A minibinder against a bacterial pyridoxamine 5'-phosphate oxidase N-terminal domain-containing protein

The binder covers a surface of beta strands, flanking loops and a little helix on its target, a bacterial pyridoxamine 5'-phosphate oxidase N-terminal domain-containing protein. All structures and outcomes here are a model's predictions, plausible but untested by experiment.

Target sequence: MVSISAPVQTLLGTDAVAHCWTMNKNGTPQVSVVWVIAQGDEILFGTDAHSQKALNLRRDPKVVLSIKDTERNERGYQRHLVIRGTARIEVGPDPALMDQLARKYTGLTHHPLALRDSPTCAVVRVTIDRISGVGPWIDEIDLTESLERVPQLS

Starting binder, 94 residues: SEEEEEKEKIKKAVRVILKKHPNLTKDEISEIRYHLHVIFAVGEMAGLTAAKKGEMVLLALKNHASKPIKEIYEHLGKVVVAVATGDEEWLKKN

Here is the predicted structure of the unmutated complex.
């Protein structure tokens, strides 16, 4: 399990949406857009328990979350975060979480969808298995260094 | 390790793309790098063959890429296949 570092916490605190990639029964990937929030070392999002992503994750808990950032790294490239994770699903209404997500992404005080109070509301909790992408969540300098012959910093 | 191999494959793919498309902006390069990281992550999750990884480039571009990347996506798909299969001769030529 990989901890959520400060730079990842910062990105997850923005209104950047996540693309959620799950495995269809036929072995093809399915992509959808989700609103995410960090809680401890987990990444949470809400969905309907009967949604395709929920059905997929119940069968195969492997998930990829991918998030573009508007900030640039030290080389001027836009950052992005790609998370390989494992999901677990808890079915039932979660108005506190759904309202928190609504405030973060829309500025509204209540989640606009009926899902927040629905018995078919599902909270997906993603533990991080591996991180990749471009940004301060990676331990090394930008991978394009060999392409542009970047000047040495001293 | 498999993580280090993946990083090298992505770096090689970017290098090949930039060689053939030298006028890409940093934003366009950023989009390509994003899709490469997604394709390798989703490909590992799904157990995809090299050919299927190339097909994922097409799917990802159709749904989530900016317009400029769409104009080069056929090349990108072939680059992903070549990198995933270790086709060094193709990579040198293209």

The binder's second helix supplies most of the starting interface. It runs from the target loop around Tyr77, across strands bearing His80 and Val64, toward the target's Trp21 and Met23. The first helix reaches the target's Arg84, Arg130 and Leu147.

1. The first mutant has isoleucine in place of Val57, in the binder's third helix, and ranks about level with the start. Neither side chain keeps a contact with the target, so the extra methylene seems to have nothing to engage. The swap is not kept.

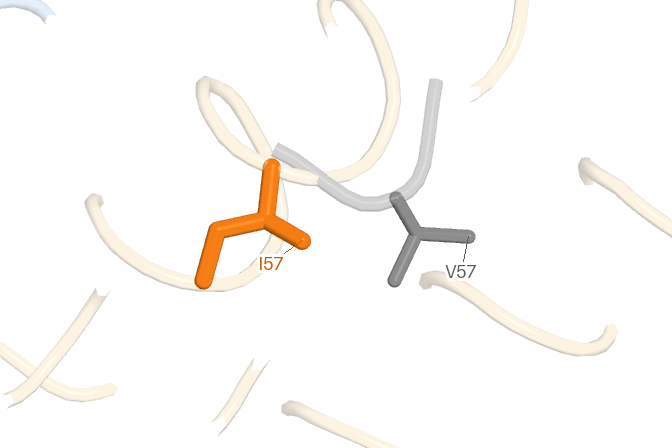
Isoleucine in place of Val57, with the old binder laid onto the new pose: old side chains are gray, new ones orange and target residues blue, though none is near enough here. The close-ups each come from a single predicted structure, whose polar contacts are dashed; some don't hold up in repeat predictions, and the text doesn't count them.

2. Serine in place of Arg15, with phenylalanine in place of Val38, ranks far worse. In the starting binder, Arg15 grazes the target's Ser146 and Leu147, while Val38 rests on target Trp21. The mutant has no reliable pose, so crowding by the larger ring is only a guess, and either swap could be responsible.

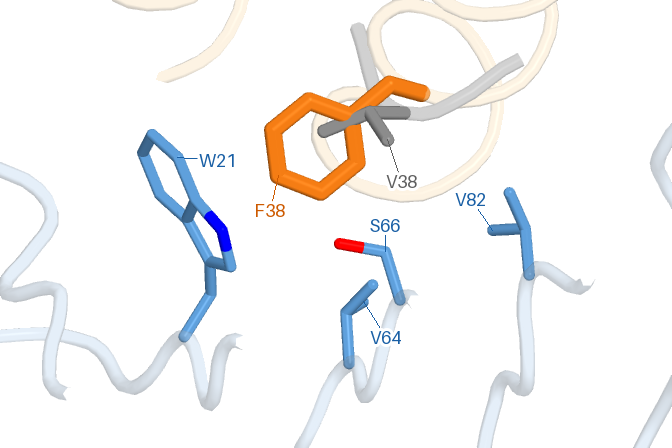
Phenylalanine in place of Val38, with target Trp21, Val64, Ser66 and Val82.

3. With glutamine in place of Leu18 and arginine in place of His64, predicted affinity is about unchanged. Gln18 lies against target Leu147, which the leucine only brushes. In a binder loop, position 64 trades a faint contact with target Lys68 for packing against target His19. Neither swap carries forward.

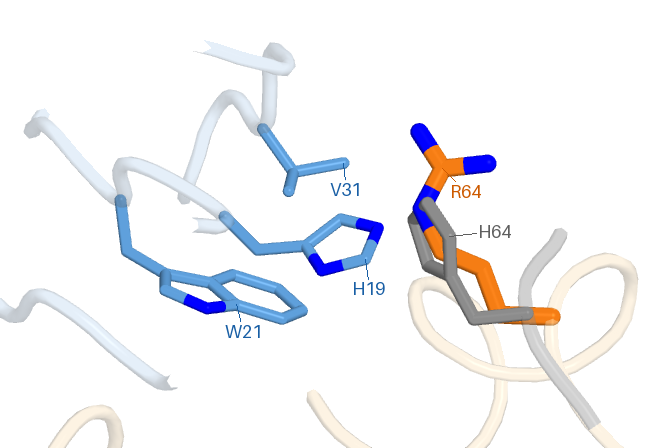
Arginine in place of His64, with target His19, Trp21 and Val31.

4. Alanine in place of Ile29, in the second helix, comes out about even in the prediction. The short side chain no longer reaches target Tyr77, but new contacts form elsewhere, including a hydrogen bond from binder Tyr34 to target His19. These may compensate, or the lost packing may matter little.

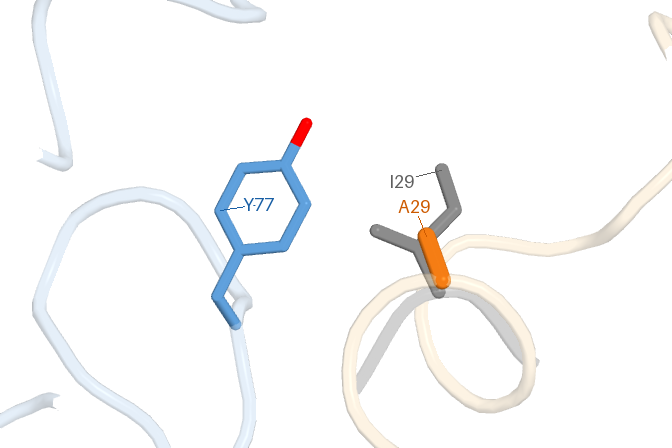
Alanine in place of Ile29, with target Tyr77.

5. Arginine in place of Leu18 plus tryptophan in place of Phe40 leaves the ranking much as it is. Arg18 only skims the target's Tyr77 and Glu145. Trp40 sits loosely by the target's Arg84 and Arg130, whereas Phe40 hydrogen-bonds to Arg84 through its backbone. Neither large side chain appears to find a firm partner.

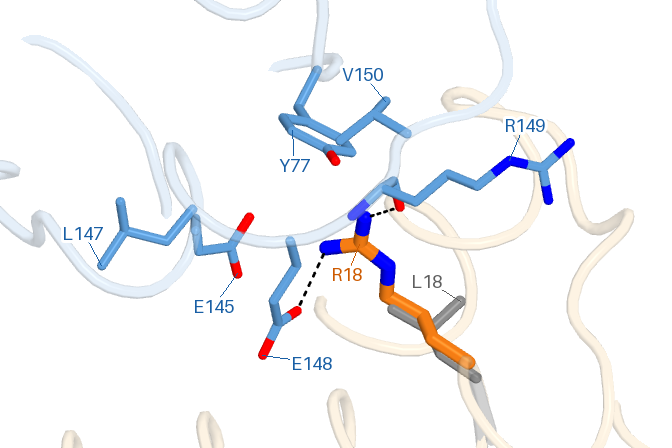
Arginine in place of Leu18, with target residues including Tyr77, Glu145 and Leu147.

6. A mutant with aspartate in place of Glu31 and leucine in place of Ala41 comes out far behind in the prediction. Asp31 preserves the salt bridge to target Lys68. Ala41 sits against the target's Val64 and Arg84, and leucine also reaches Val82 and Ile83 there. However, the pose shifts, and target Arg84 loses its bonds to binder Glu6 and the Phe40 backbone.

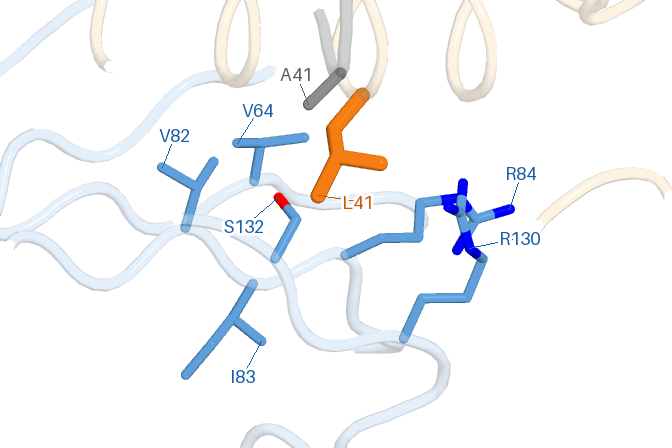
Leucine in place of Ala41 in the double mutant, with target Val64, Val82, Ile83 and Arg84.

7. Leucine in place of Ala41, now alone, ranks worse than the start. It again touches more of the target's strands while the pose shifts and the same two bonds to target Arg84 break. Leucine thus carries its own cost, probably by wedging the helix out of position. The larger drop in mutant 6 suggests that Asp31 adds a penalty in that pairing.

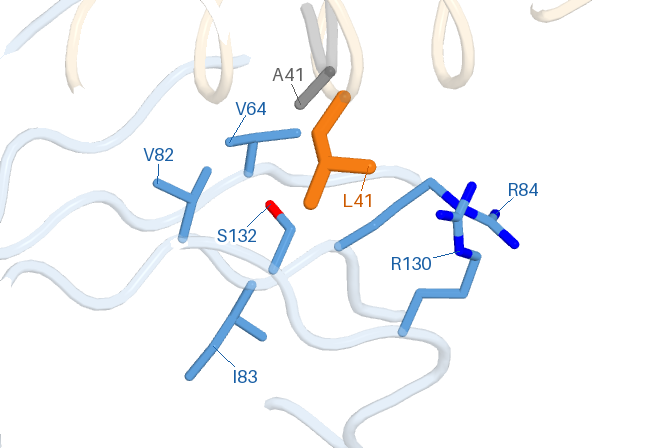
Leucine alone in place of Ala41, with target Val64, Val82, Arg84, Arg130 and Ser132.

8. Tyrosine in place of Ala41 is predicted to destabilize the complex greatly. The ring spreads over the strands and hydrogen-bonds to the backbone of target Ile131, yet binder Glu6 and Phe40 again lose their bonds to target Arg84. Both larger residues add contacts and fare worse, which suggests that this site suits a small side chain.

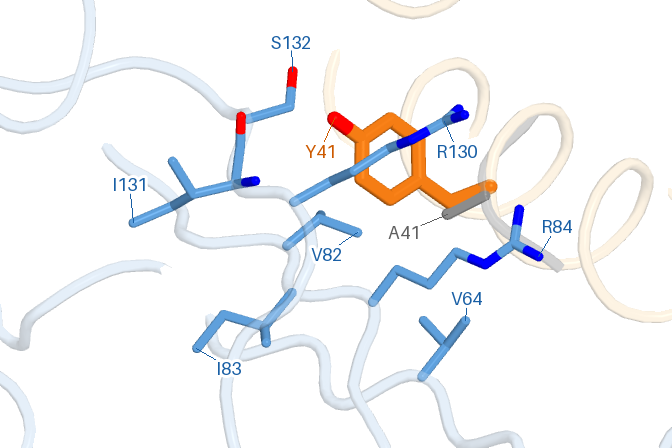
Tyrosine in place of Ala41, with target residues including Val64, Arg84 and Ile131.

9. With tyrosine in place of His64, predicted affinity increases. The histidine lightly touches target Lys68, and the tyrosine has no lasting target contact, so its own contacts do not explain the gain. The effect may be indirect: binder Lys26 gains packing against target Arg75, and binder Glu44 against target Arg84, although binder Lys53 also brings a like charge near Arg84. This mutant becomes the best design so far.

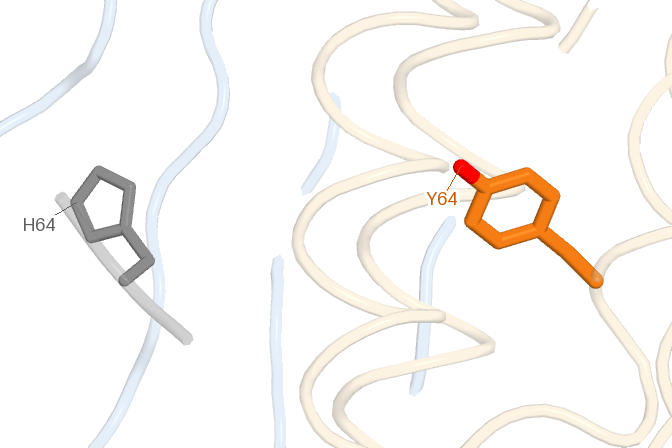
Tyrosine in place of His64, with the old binder laid onto the new pose and no target residue near enough to draw.

10. Leucine in place of Val80, in the fourth helix, ranks about the same as the Tyr64 design. The longer side chain keeps target Trp21 and adds target Pro29, while binder Ala46 loses target Met23. The exchange looks even, and valine stays.

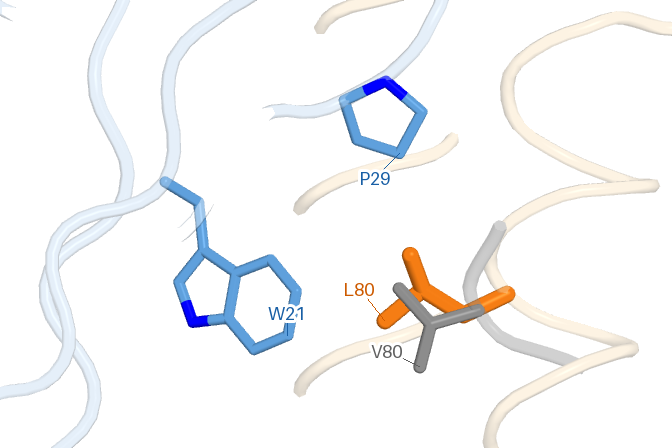
Leucine in place of Val80, with target Trp21 and Pro29.

11. Aspartate in place of Glu3 and arginine in place of Lys19 make the design far less likely to bind, by the model. Asp3 forms a salt bridge with target Arg130, where the glutamate packs, and Arg19 gives up a faint contact with target Ser154. Binder Lys26 also loses its packing against target Arg75. These modest changes do not account for so large a drop, and neither swap is tested alone.

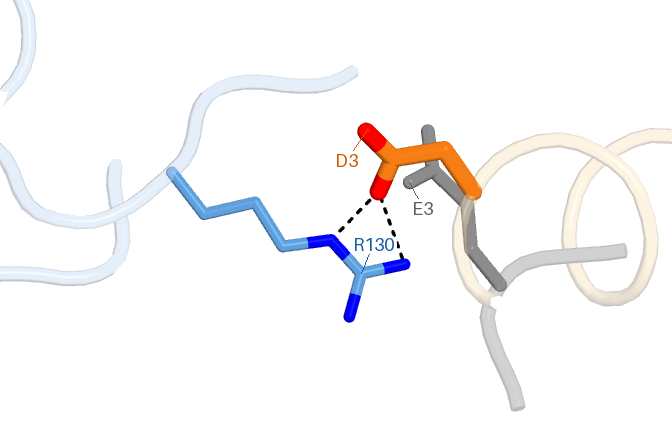
Aspartate in place of Glu3, with target Arg130.

12. Leucine in place of Arg33, together with tyrosine in place of Glu44, comes out ahead in the prediction. Arg33 lies against the target's Val134, Leu143 and Leu147, of which leucine keeps only Val134. Tyr44 still leans on target Arg84 but lacks the glutamate's salt bridges to it and to Arg130. Meanwhile, binder Lys7 and Ile10 settle onto target Ile141, and Lys7 hydrogen-bonds to the backbone of target Asp139. Leucine may suit its nonpolar surroundings, and aromatic rings can stack on arginine, but the credit cannot be divided. Both swaps join Tyr64 in the best design so far.

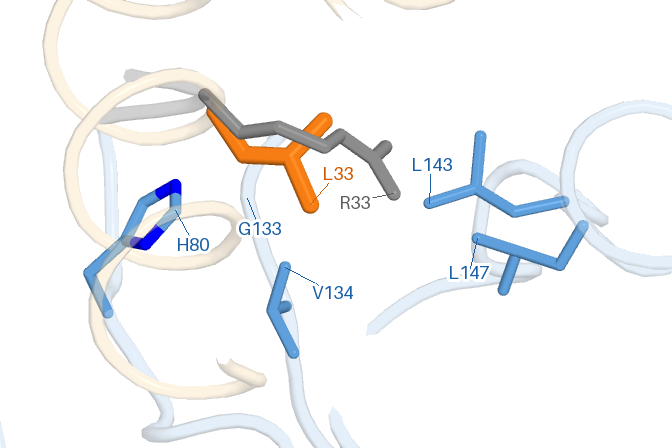
Leucine in place of Arg33, with target His80, Gly133, Val134, Leu143 and Leu147.

13. Predicted affinity decreases with leucine in place of Val42. The valine fits against the target's Trp21 and Pro29, while leucine trades Pro29 for target Val64, and binder Met45 loses its contact with Trp21. The longer side chain probably disturbs a closely fitted hydrophobic patch.

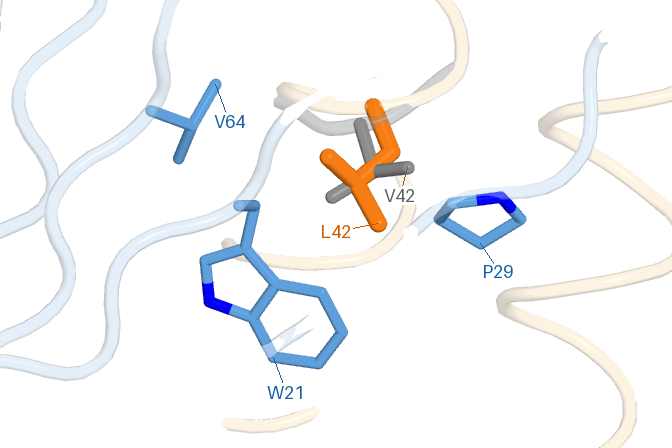
Leucine in place of Val42, with target Trp21, Pro29 and Val64.

14. Asparagine in place of Glu2 makes little difference to the ranking. Both residues only graze target Arg130 from the tip of the first helix, so this charge seems dispensable. The swap is set aside.

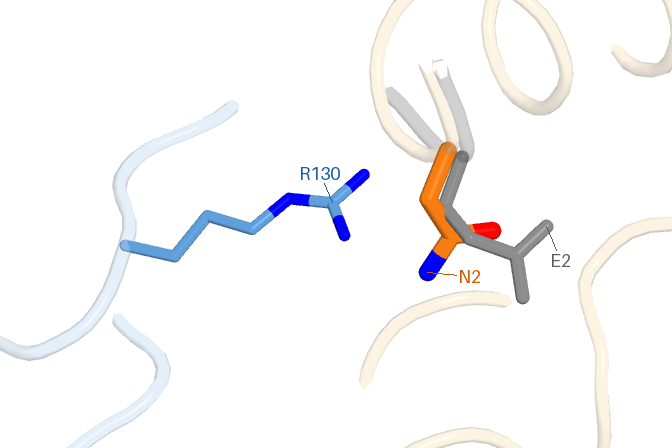
Asparagine in place of Glu2, with target Arg130.

15. The mutant with leucine in place of Ile10 is about as likely to bind, by the model, as the best design so far. Position 10 moves from target Ile141 to Leu143, and neighboring binder residues exchange the target's Asp139 and Ile141 for Leu143, Ser146 and Leu147. The first helix seems to have comparable ways of meeting this stretch. Isoleucine stays.

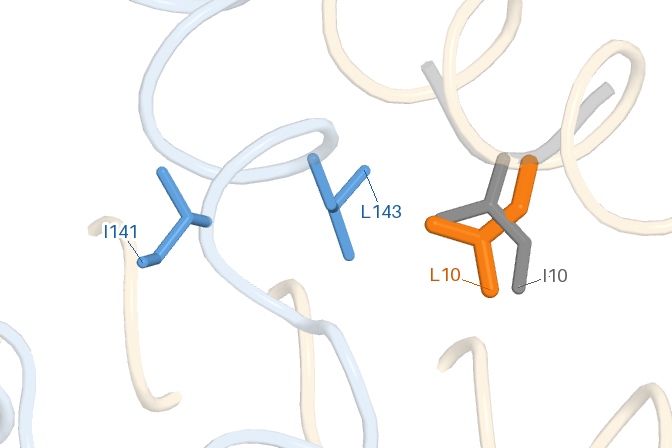
Leucine in place of Ile10, with target Ile141 and Leu143.

16. Phenylalanine in place of Glu6 ranks far worse. The glutamate forms salt bridges with the target's Arg84 and Arg130, whereas the ring rests on target Ser132. Binder Glu3 and Lys7 lose contacts too. The likely cause is the removal of a negative charge from beside two positive ones, which nonpolar packing does not replace.

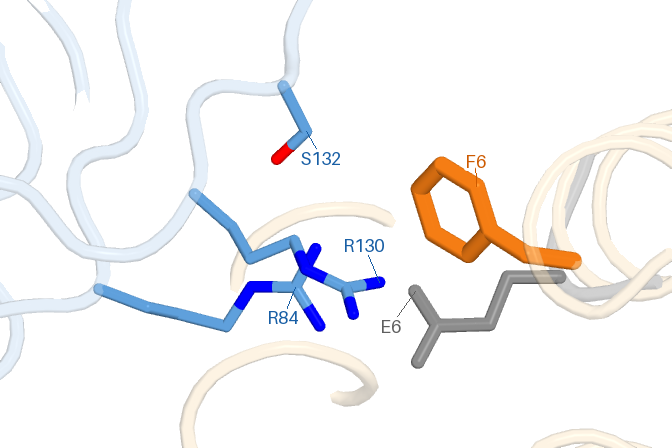
Phenylalanine in place of Glu6, with target Arg84, Arg130 and Ser132.

17. With glycine in place of Glu6 and leucine in place of Lys7, predicted affinity decreases sharply. Gly6 makes no stable target contact, and Leu7 keeps target Ile141 but loses the hydrogen bond to target Asp139. Glycine may also loosen the helix. The swaps are not separated, but the outcome agrees with mutant 16 in pointing to the lost salt bridges.

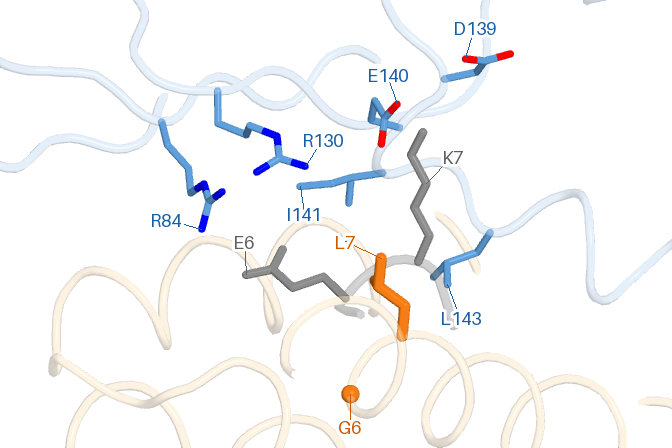
Glycine in place of Glu6 and leucine in place of Lys7, with target Arg84, Arg130, Asp139 and Ile141.

18. Arginine in place of Lys26 and isoleucine in place of Asp27 come out roughly level in the prediction. Arg26 reproduces the lysine's hydrogen bond to the backbone of target Arg75 and its packing along that loop. Ile27 replaces a salt bridge to target Arg72 with packing against it and target Gln78, suggesting that this edge tolerates either chemistry. Neither swap is kept.

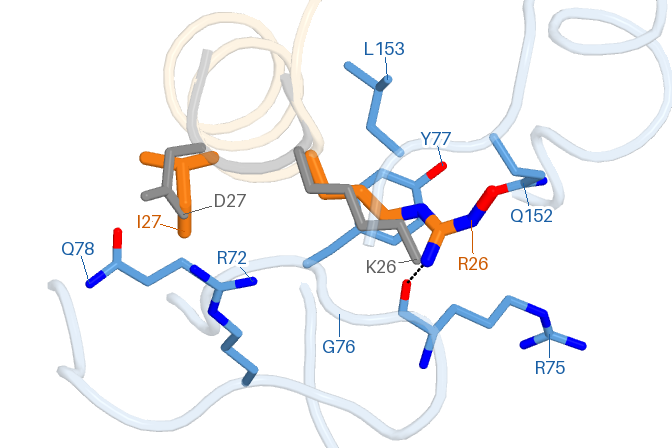
Arginine in place of Lys26 and isoleucine in place of Asp27, with target Arg72, Arg75, Gly76, Tyr77 and Gln78.

The best design overall is mutant 12, which ranks far better than the start. It carries leucine in place of Arg33, tyrosine in place of Glu44 and tyrosine in place of His64.

Final binder: SEEEEEKEKIKKAVRVILKKHPNLTKDEISEILYHLHVIFAVGYMAGLTAAKKGEMVLLALKNYASKPIKEIYEHLGKVVVAVATGDEEWLKKN

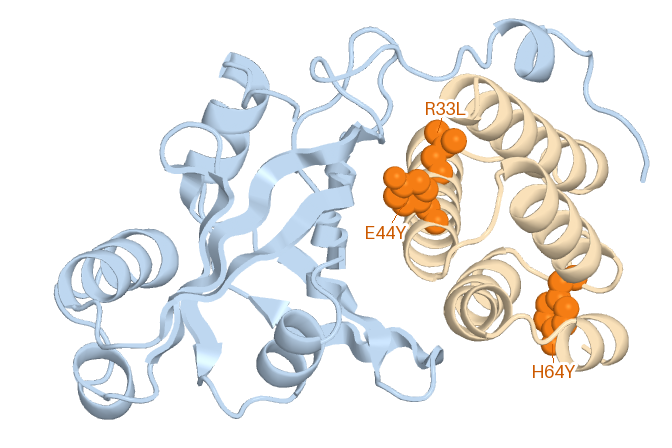
The whole final complex, with the target pale blue, the binder pale orange and the side chains that differ from the start as orange spheres.

The predictions favor a helix seated closely on the target's strands. Binder Tyr34 and His37 provide rings that hydrogen-bond to the target's Ser66 and His80, while hydrophobic binder residues Val38, Val42 and Met45 gather around target Trp21. The clearest preferences in the binder are for a small residue at 41, valine over leucine at 42, and glutamate at 6 facing the target's Arg84 and Arg130.

The model also favors binder Leu33 and Tyr44 as a pair, and Tyr64 for reasons its contacts leave unclear. Binder positions 2, 10, 18, 26, 27, 29, 40, 57 and 80 tolerate the swaps tried. The predictions argue against adding bulk where the second helix already fits closely and against removing the charge at position 6. They also disfavor Ser15 with Phe38, and Asp3 with Arg19, conservative though the latter pair looks.